Researcher: The target is a helix-turn-helix domain-containing protein from Actinomycetes, with this sequence: MLSADEVAELVEAYRRGATELSLARKFGVHRRTVDRHLERAGVAKRPVVKMTPARVEQAIELYEQGLSTNQIGKKFGISGSTVWKALKRAGIQMRAPVAR

The starting design is a 71-residue minibinder: SNMTAAELTKKLRKEMKKVLDKLSKYRPQSEIDEYMTDLEEFMASGEPDWPEMAEDMIMEYEEELEELENQ

Co-folded model of the target and the binder:
Amino acid sequence: MLSADEVAELVEAYRRGATELSLARKFGVHRRTVDRHLERAGVAKRPVVKMTPARVEQAIELYEQGLSTNQIGKKFGISGSTVWKALKRAGIQMRAPVAR
Amino acid sequence: SNMTAAELTKKLRKEMKKVLDKLSKYRPQSEIDEYMTDLEEFMASGEPDWPEMAEDMIMEYEEELEELENQ
């Protein structure tokens, strides 16, 4: 059960770019509960971005330009881990800054 | 308290194993092995913000599990 202050924090974090999954974990609630709070607050939900082949090609270009997978994820409105998995499955050698 | 990277890695691995043990009832072992390999490789990659991103990876599987358990 979230307090009014926690709900306000959750909604504000979503508006600043937090994913529903990260908010569910942060506040210890189910994703459906996060959905309900956003709906009650009148928040326009961001569209779900799919990693289509075209988006994977865009992600590869950005990655080769030096962006981190988290930065690419922010550009697409998805988690950086989803970008990382997509790049790895596309055969890209993932950077290891310490191990280079 | 401040966790070392090694301590955090061990914590995340343990959390992932719990989720994957339950998910194995719904998924073939080859997929379960792939999910664990993804987490291990990701945590070793040196990506900036990897602790937060690893938590997100595990949470995505937790949500998949909850959907499967709810039918």

Where do they meet?

Modeller: The binder's second helix lies against target W84, K85, K88 and R89. The following loop meets target S68, T69 and N70, and the third helix extends past target G80 and S81 to L21, R25 and R31. The site is rich in positive charge, and the binder faces it with many acidic residues. Every structure and effect on binding here is computed, not measured. Each variant is compared with the reference, the best design so far.

Researcher: What happens with D49W and E55S together? Binder D49, in the loop, hydrogen-bonds to target N70, and E55, in the third helix, forms a salt bridge with target R25.

Modeller: The pair is expected to reduce affinity, so the starting design remains the reference. The model cannot place this variant reliably, which leaves no contacts to interpret. Removing acidic groups beside a basic surface may be costly, but neither replacement can be singled out.

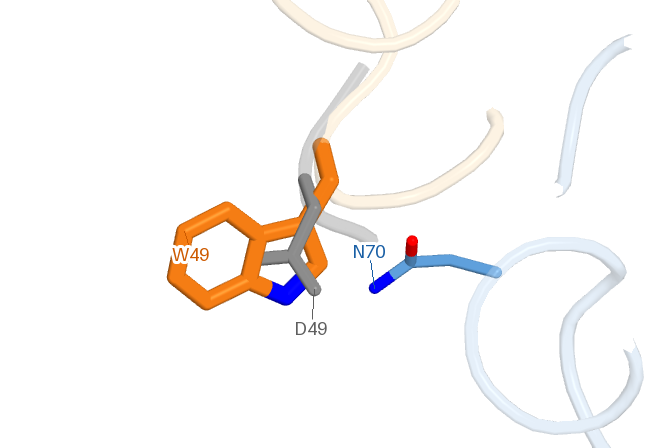
D49W beside target N70, with the old side chain gray, the new one orange and target residues blue. Each close-up shows one of several predicted models, with close polar atoms joined by dashes; the text follows the consensus of the predictions, so the two can differ.

Researcher: And F42L? That second-helix phenylalanine rests against target W84.

Modeller: This variant is far more likely to bind, by the model, and becomes the reference. Leucine keeps the contact with W84. Binder G46 gains a backbone hydrogen bond with target R95, while binder D49 and M53 settle against target N70 and S81. The smaller hydrophobic side chain probably lets the neighbouring parts seat more closely.

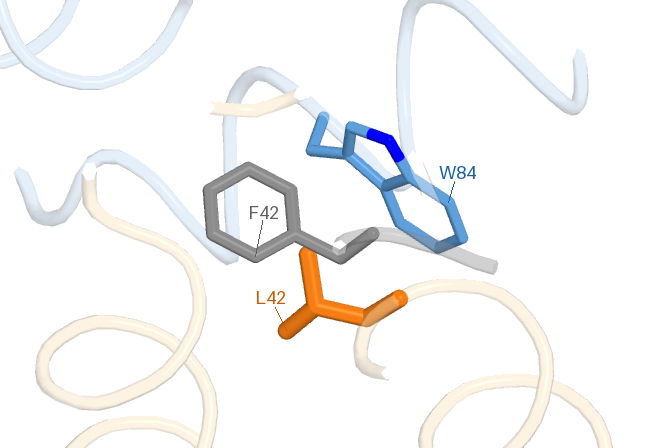
F42L with target W84.

Researcher: What about T9V, in the first helix, where threonine makes no lasting contact with the target?

Modeller: Predicted affinity is about the same, and the reference stays. Valine makes no lasting contact either, so exchanging a hydroxyl for a methyl here seems to matter little.

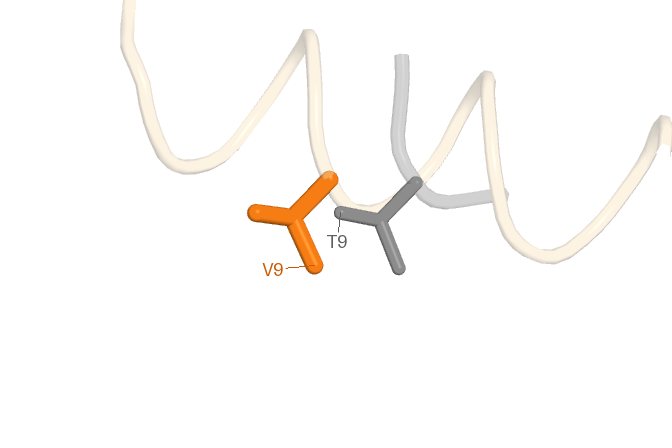
T9V, with no target residue near enough to draw.

Researcher: Take A44S with E47T. Binder A44, at the end of the second helix, grazes target P97. E47, in the loop, hydrogen-bonds to target T69, including its backbone, and lies against T69 and W84.

Modeller: Together they are expected to reduce affinity greatly, and neither is kept. S44 has no steady partner, and T47 only brushes W84 and P97. Binder E60 gains a hydrogen bond to target T82, but the loop loses its bonds to T69 and R95, and binder P48 leaves target S68. Threonine may be too short to anchor the loop, though this variant cannot separate the replacements.

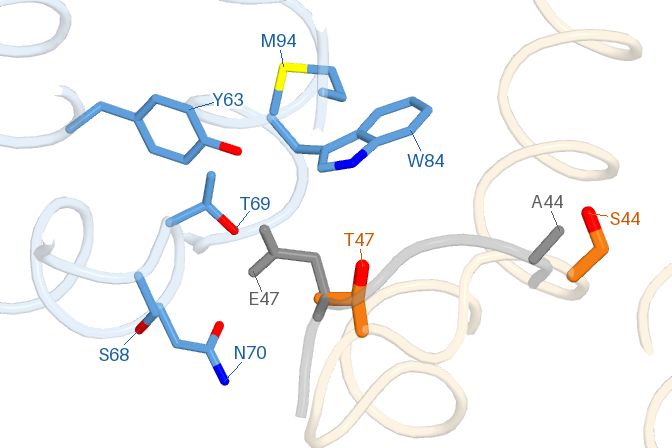
E47T and A44S, with target residues including S68, T69, N70 and W84.

Researcher: How does E52D fare? This third-helix glutamate lies against target R25.

Modeller: The model finds it about as likely to bind, so E52 stays. Aspartate keeps the contact and forms a salt bridge with R25, while binder M53 loses touch with target N70. The gain and loss may offset each other.

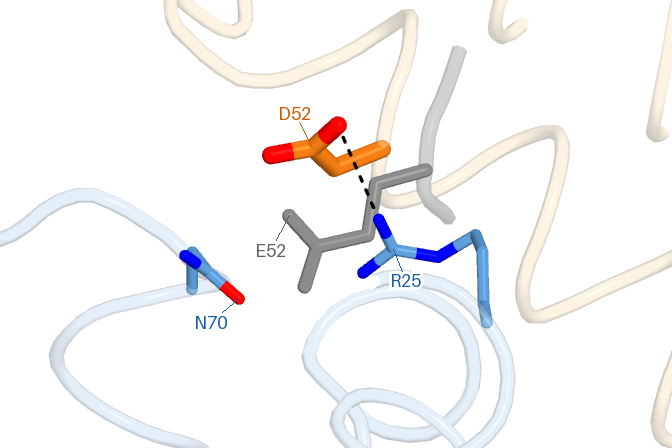
E52D with target R25 and N70.

Researcher: Further along that helix, E63 touches target R31 and forms a salt bridge with it. What does E63W do?

Modeller: It is expected to enhance affinity and is carried forward. Tryptophan spreads across target E20, L21, A24 and R31, and its backbone hydrogen-bonds to R31. Binder E66 picks up a salt bridge with R31, and binder D56 comes against target R25. The broad ring probably covers the nonpolar parts of this patch better than glutamate, while a neighbour supplies the charge.

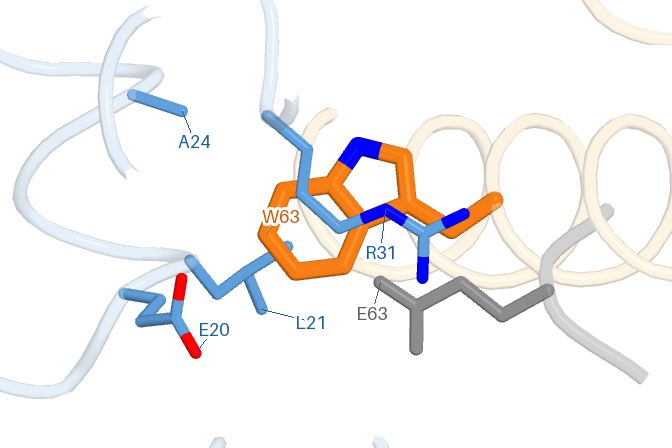
E63W with target E20, L21, A24 and R31.

Researcher: Consider M53Q with E67D, both in the third helix. M53 contacts target N70, G80, S81 and W84, and E67 forms a salt bridge with target R31.

Modeller: By the model, this variant is more likely to bind, and both replacements enter the reference. Q53 stays against G80 and hydrogen-bonds to its backbone and to target T69. D67 retains the bridge to R31, although binder E66 loses one with target R32. An amide plausibly suits the polar groups around position 53, but the credit belongs to the pair.

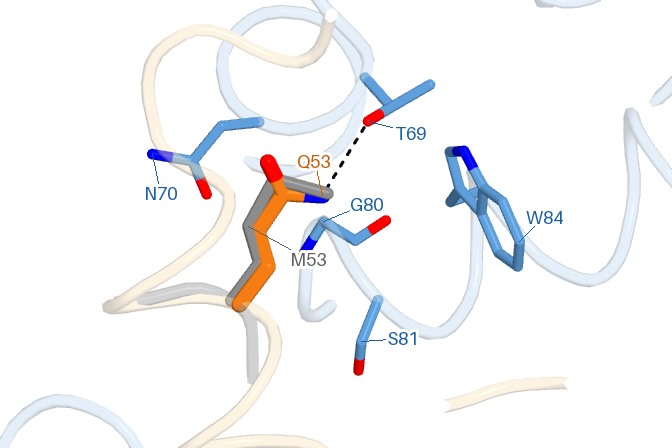
M53Q with target T69, N70, G80, S81 and W84.

Researcher: What of W63K, replacing the tryptophan that covers target E20, L21, A24 and R31?

Modeller: Lysine is expected to reduce affinity, so tryptophan stays. K63 forms a salt bridge with target D35 but sits near the like charge of target K45, and it leaves the patch uncovered. Binder D56 and M59 lose contact with target R25, and binder E60 loses its bond to target T82. The new ion pair apparently cannot make up for the ring.

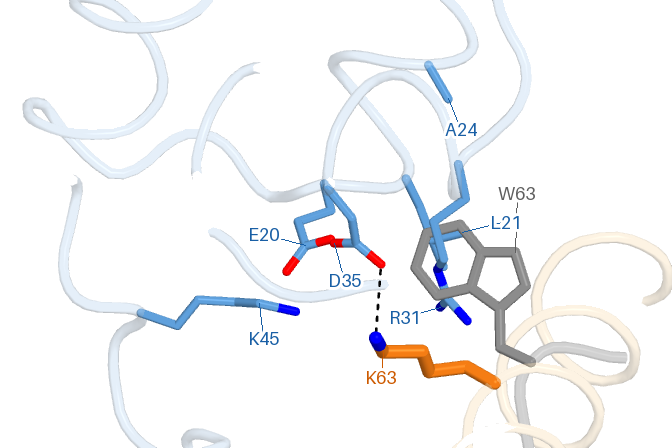
W63K with target E20, L21, A24, R31, D35 and K45.

Researcher: And E60Q? Binder E60, midway along the third helix, touches target L21 and hydrogen-bonds to target S79, S81 and T82.

Modeller: Expected affinity hardly moves, and E60 is retained. Glutamine keeps the L21 contact and the T82 bond but not the bonds to the serines, while binder E55 comes against target R25. A polar side chain of this length seems sufficient, even without a charge.

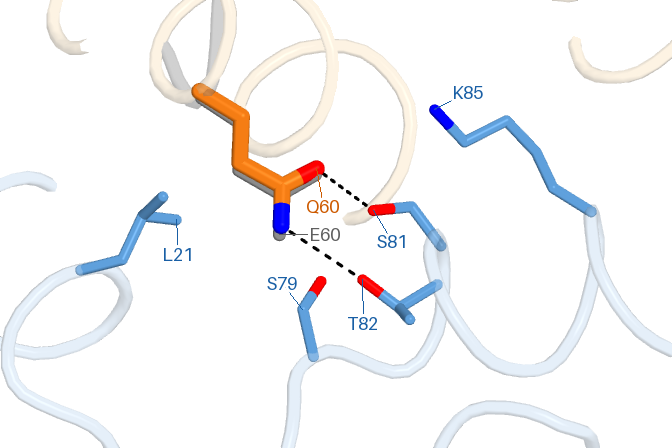
E60Q with target L21, S79, S81, T82 and K85.

Researcher: Binder L42 rests against target W84. What does L42F do in the present reference?

Modeller: It makes the design less likely to bind, by the model, and leucine stays. Phenylalanine still touches W84, and binder S45 joins it, but Q53 loses its bond to the backbone of target G80, and E60 its bond to target T82. As in the earlier comparison, the larger ring seems to interfere with the fit nearby.

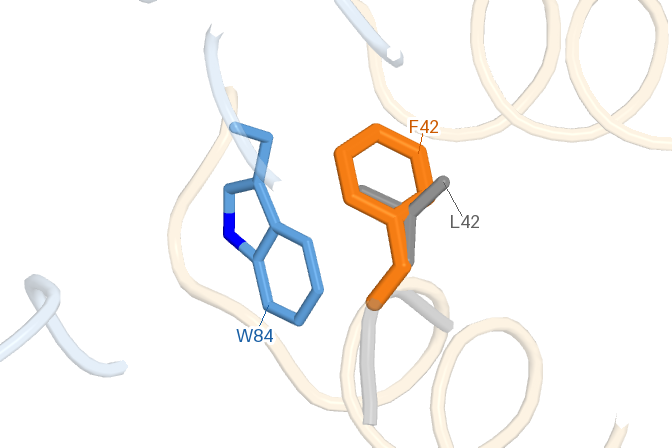
L42F with target W84.

Researcher: What about A44S alone, where the alanine grazes target P97?

Modeller: Affinity is predicted to be essentially unchanged, and the reference keeps alanine. Serine grazes P97 in the same way. This points to E47T as the main cause of the earlier pair's loss, although the reference has changed since then.

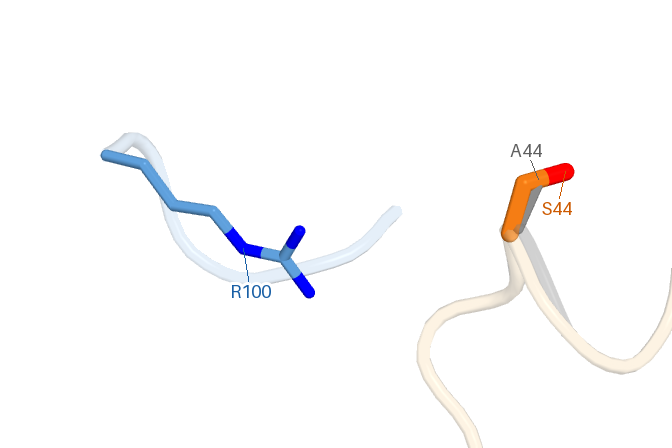
A44S with target R100.

Researcher: Then E47G, at the loop glutamate that hydrogen-bonds to target T69 and lies against T69 and W84?

Modeller: This variant is far less likely to bind, by the model, and is set aside. Glycine only brushes target R95 and P97. Beyond the T69 bonds, the binder loses its G46 bond to R95, its P48 contact with S68 and its Q53 bond to G80. New contacts from binder E34 to target R89 and from Q53 to target N70 do not compensate. Taken with the threonine result, this suggests that glutamate's reach and carboxylate hold the whole loop in place.

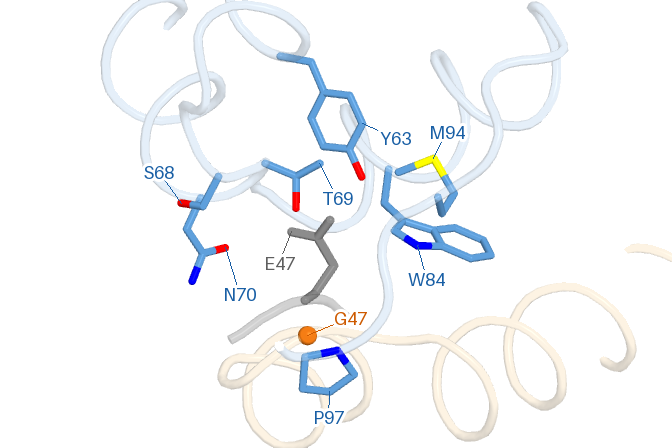
E47G with target residues including S68, T69, N70, W84 and P97.

Researcher: How about G46W with D67W? Binder G46, in the loop, shares a backbone hydrogen bond with target R95, and D67 forms a salt bridge with target R31.

Modeller: A large reduction in affinity is expected, and the reference stands. No dependable arrangement of the complex emerges. Crowding at the loop or loss of the charge facing R31 could be responsible, but the prediction cannot tell them apart.

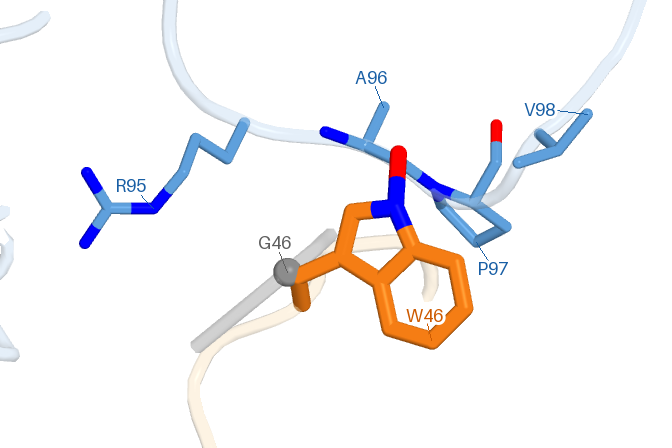
G46W with target R95, A96, P97 and V98.

Researcher: And G46P alone, at that same glycine bonded to the backbone of target R95?

Modeller: Proline is expected to enhance affinity and joins the reference. It has no backbone NH to donate, and it lies against R95 in place of the hydrogen bond. Binder E47 gains a salt bridge with R95, A44 forms a backbone hydrogen bond with target V98, and A5 touches target R100. Proline may stiffen the loop in a shape that suits the target's C-terminal tail.

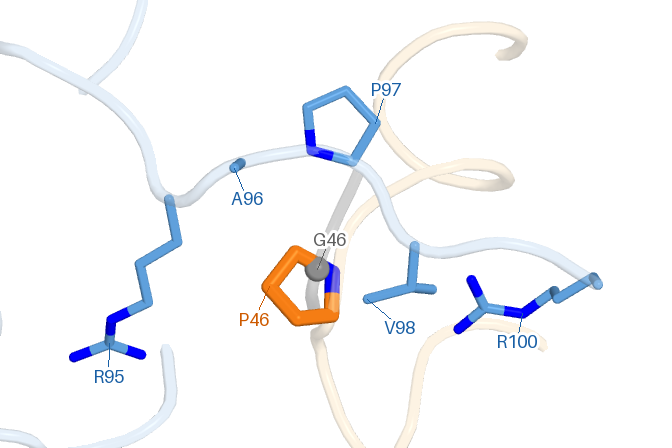
G46P with target R95, A96, P97, V98 and R100.

Researcher: What does D38E do? This second-helix aspartate touches target K85 and forms salt bridges with target K88 and R89.

Modeller: The design is about as likely to bind as before, by the model, so D38 stays. Glutamate keeps K85 and R89 but drops the K88 bridge. Binder E41 comes against K88 and binder Y61 bonds to R89, while binder E34, E52 and M57 lose interactions with target R89, N70 and S81, respectively. The long, flexible basic side chains can probably accommodate either acid.

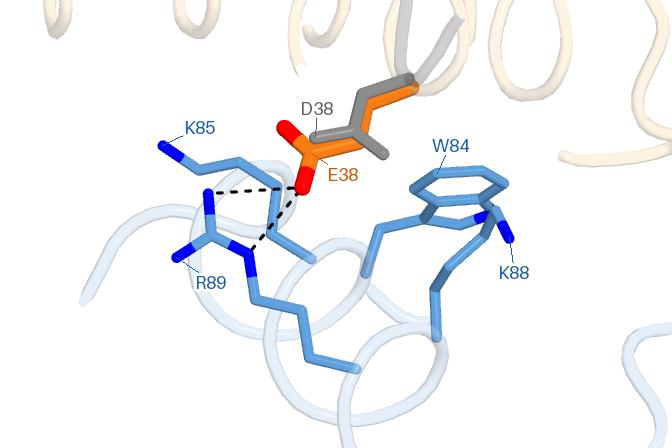
D38E with target W84, K85, K88 and R89.

Researcher: What happens with D56Y? Binder D56, in the third helix, touches target L21 and R25 and forms a salt bridge with R25.

Modeller: It is expected to reduce affinity sharply and is not adopted. Tyrosine keeps only the L21 contact. Binder E47 also loses its bridge to target R95, and E52 and E60 lose their bonds to target N70 and T82. Removing the charge and adding bulk probably shifts the binder across the site.

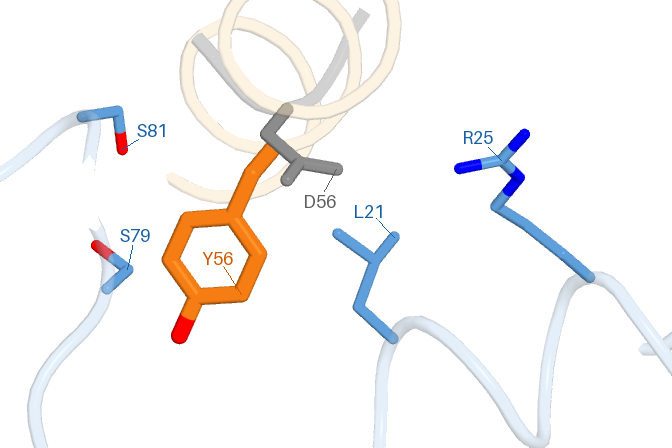
D56Y with target L21, R25, S79 and S81.

Researcher: Which design comes out best overall?

Modeller: The one carrying F42L, G46P, M53Q, E63W and E67D. By the model, it is far more likely to bind than the start, and its interface is predicted with confidence. Its sequence is: SNMTAAELTKKLRKEMKKVLDKLSKYRPQSEIDEYMTDLEELMASPEPDWPEQAEDMIMEYEWELEDLENQ

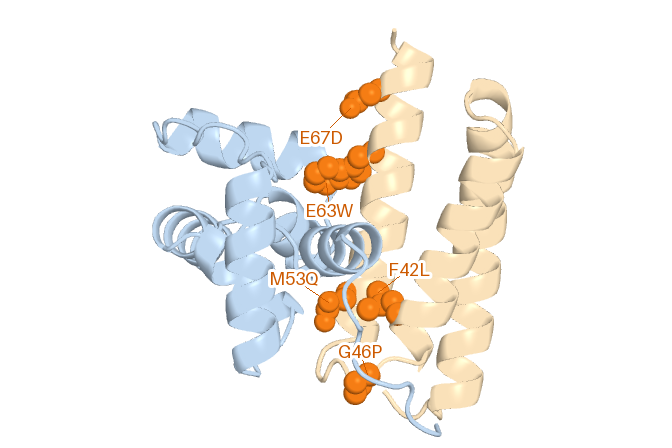
The final complex, with the target pale blue, the binder pale orange and side chains that differ from the start as orange spheres.

Researcher: So what does this target want from a binder?

Modeller: The predictions favor acidic side chains placed precisely, above all binder E47 at target T69 and R95, and D56 at target R25. Binder E34, D38 and E41 face the basic stretch around target K88 and R89, while E66 and D67 face target R31. Either acid is tolerated at 38 and 52, and glutamine serves at 60.

Shape matters alongside charge. The model prefers leucine at 42 against target W84, proline at 46 against target R95, and tryptophan at 63 over the patch around target L21 and A24. Glutamine at 53 bonds to target T69 and G80, though its predicted benefit is seen only together with D67.

The predictions argue against shortening E47, or using phenylalanine at 42, tyrosine at 56 or lysine at 63. They also disfavor D49W with E55S, and G46W with D67W, as pairs. A large aromatic side chain appears useful where there is a broad patch to cover, and risky where it displaces a well-placed acid that no neighbour can stand in for.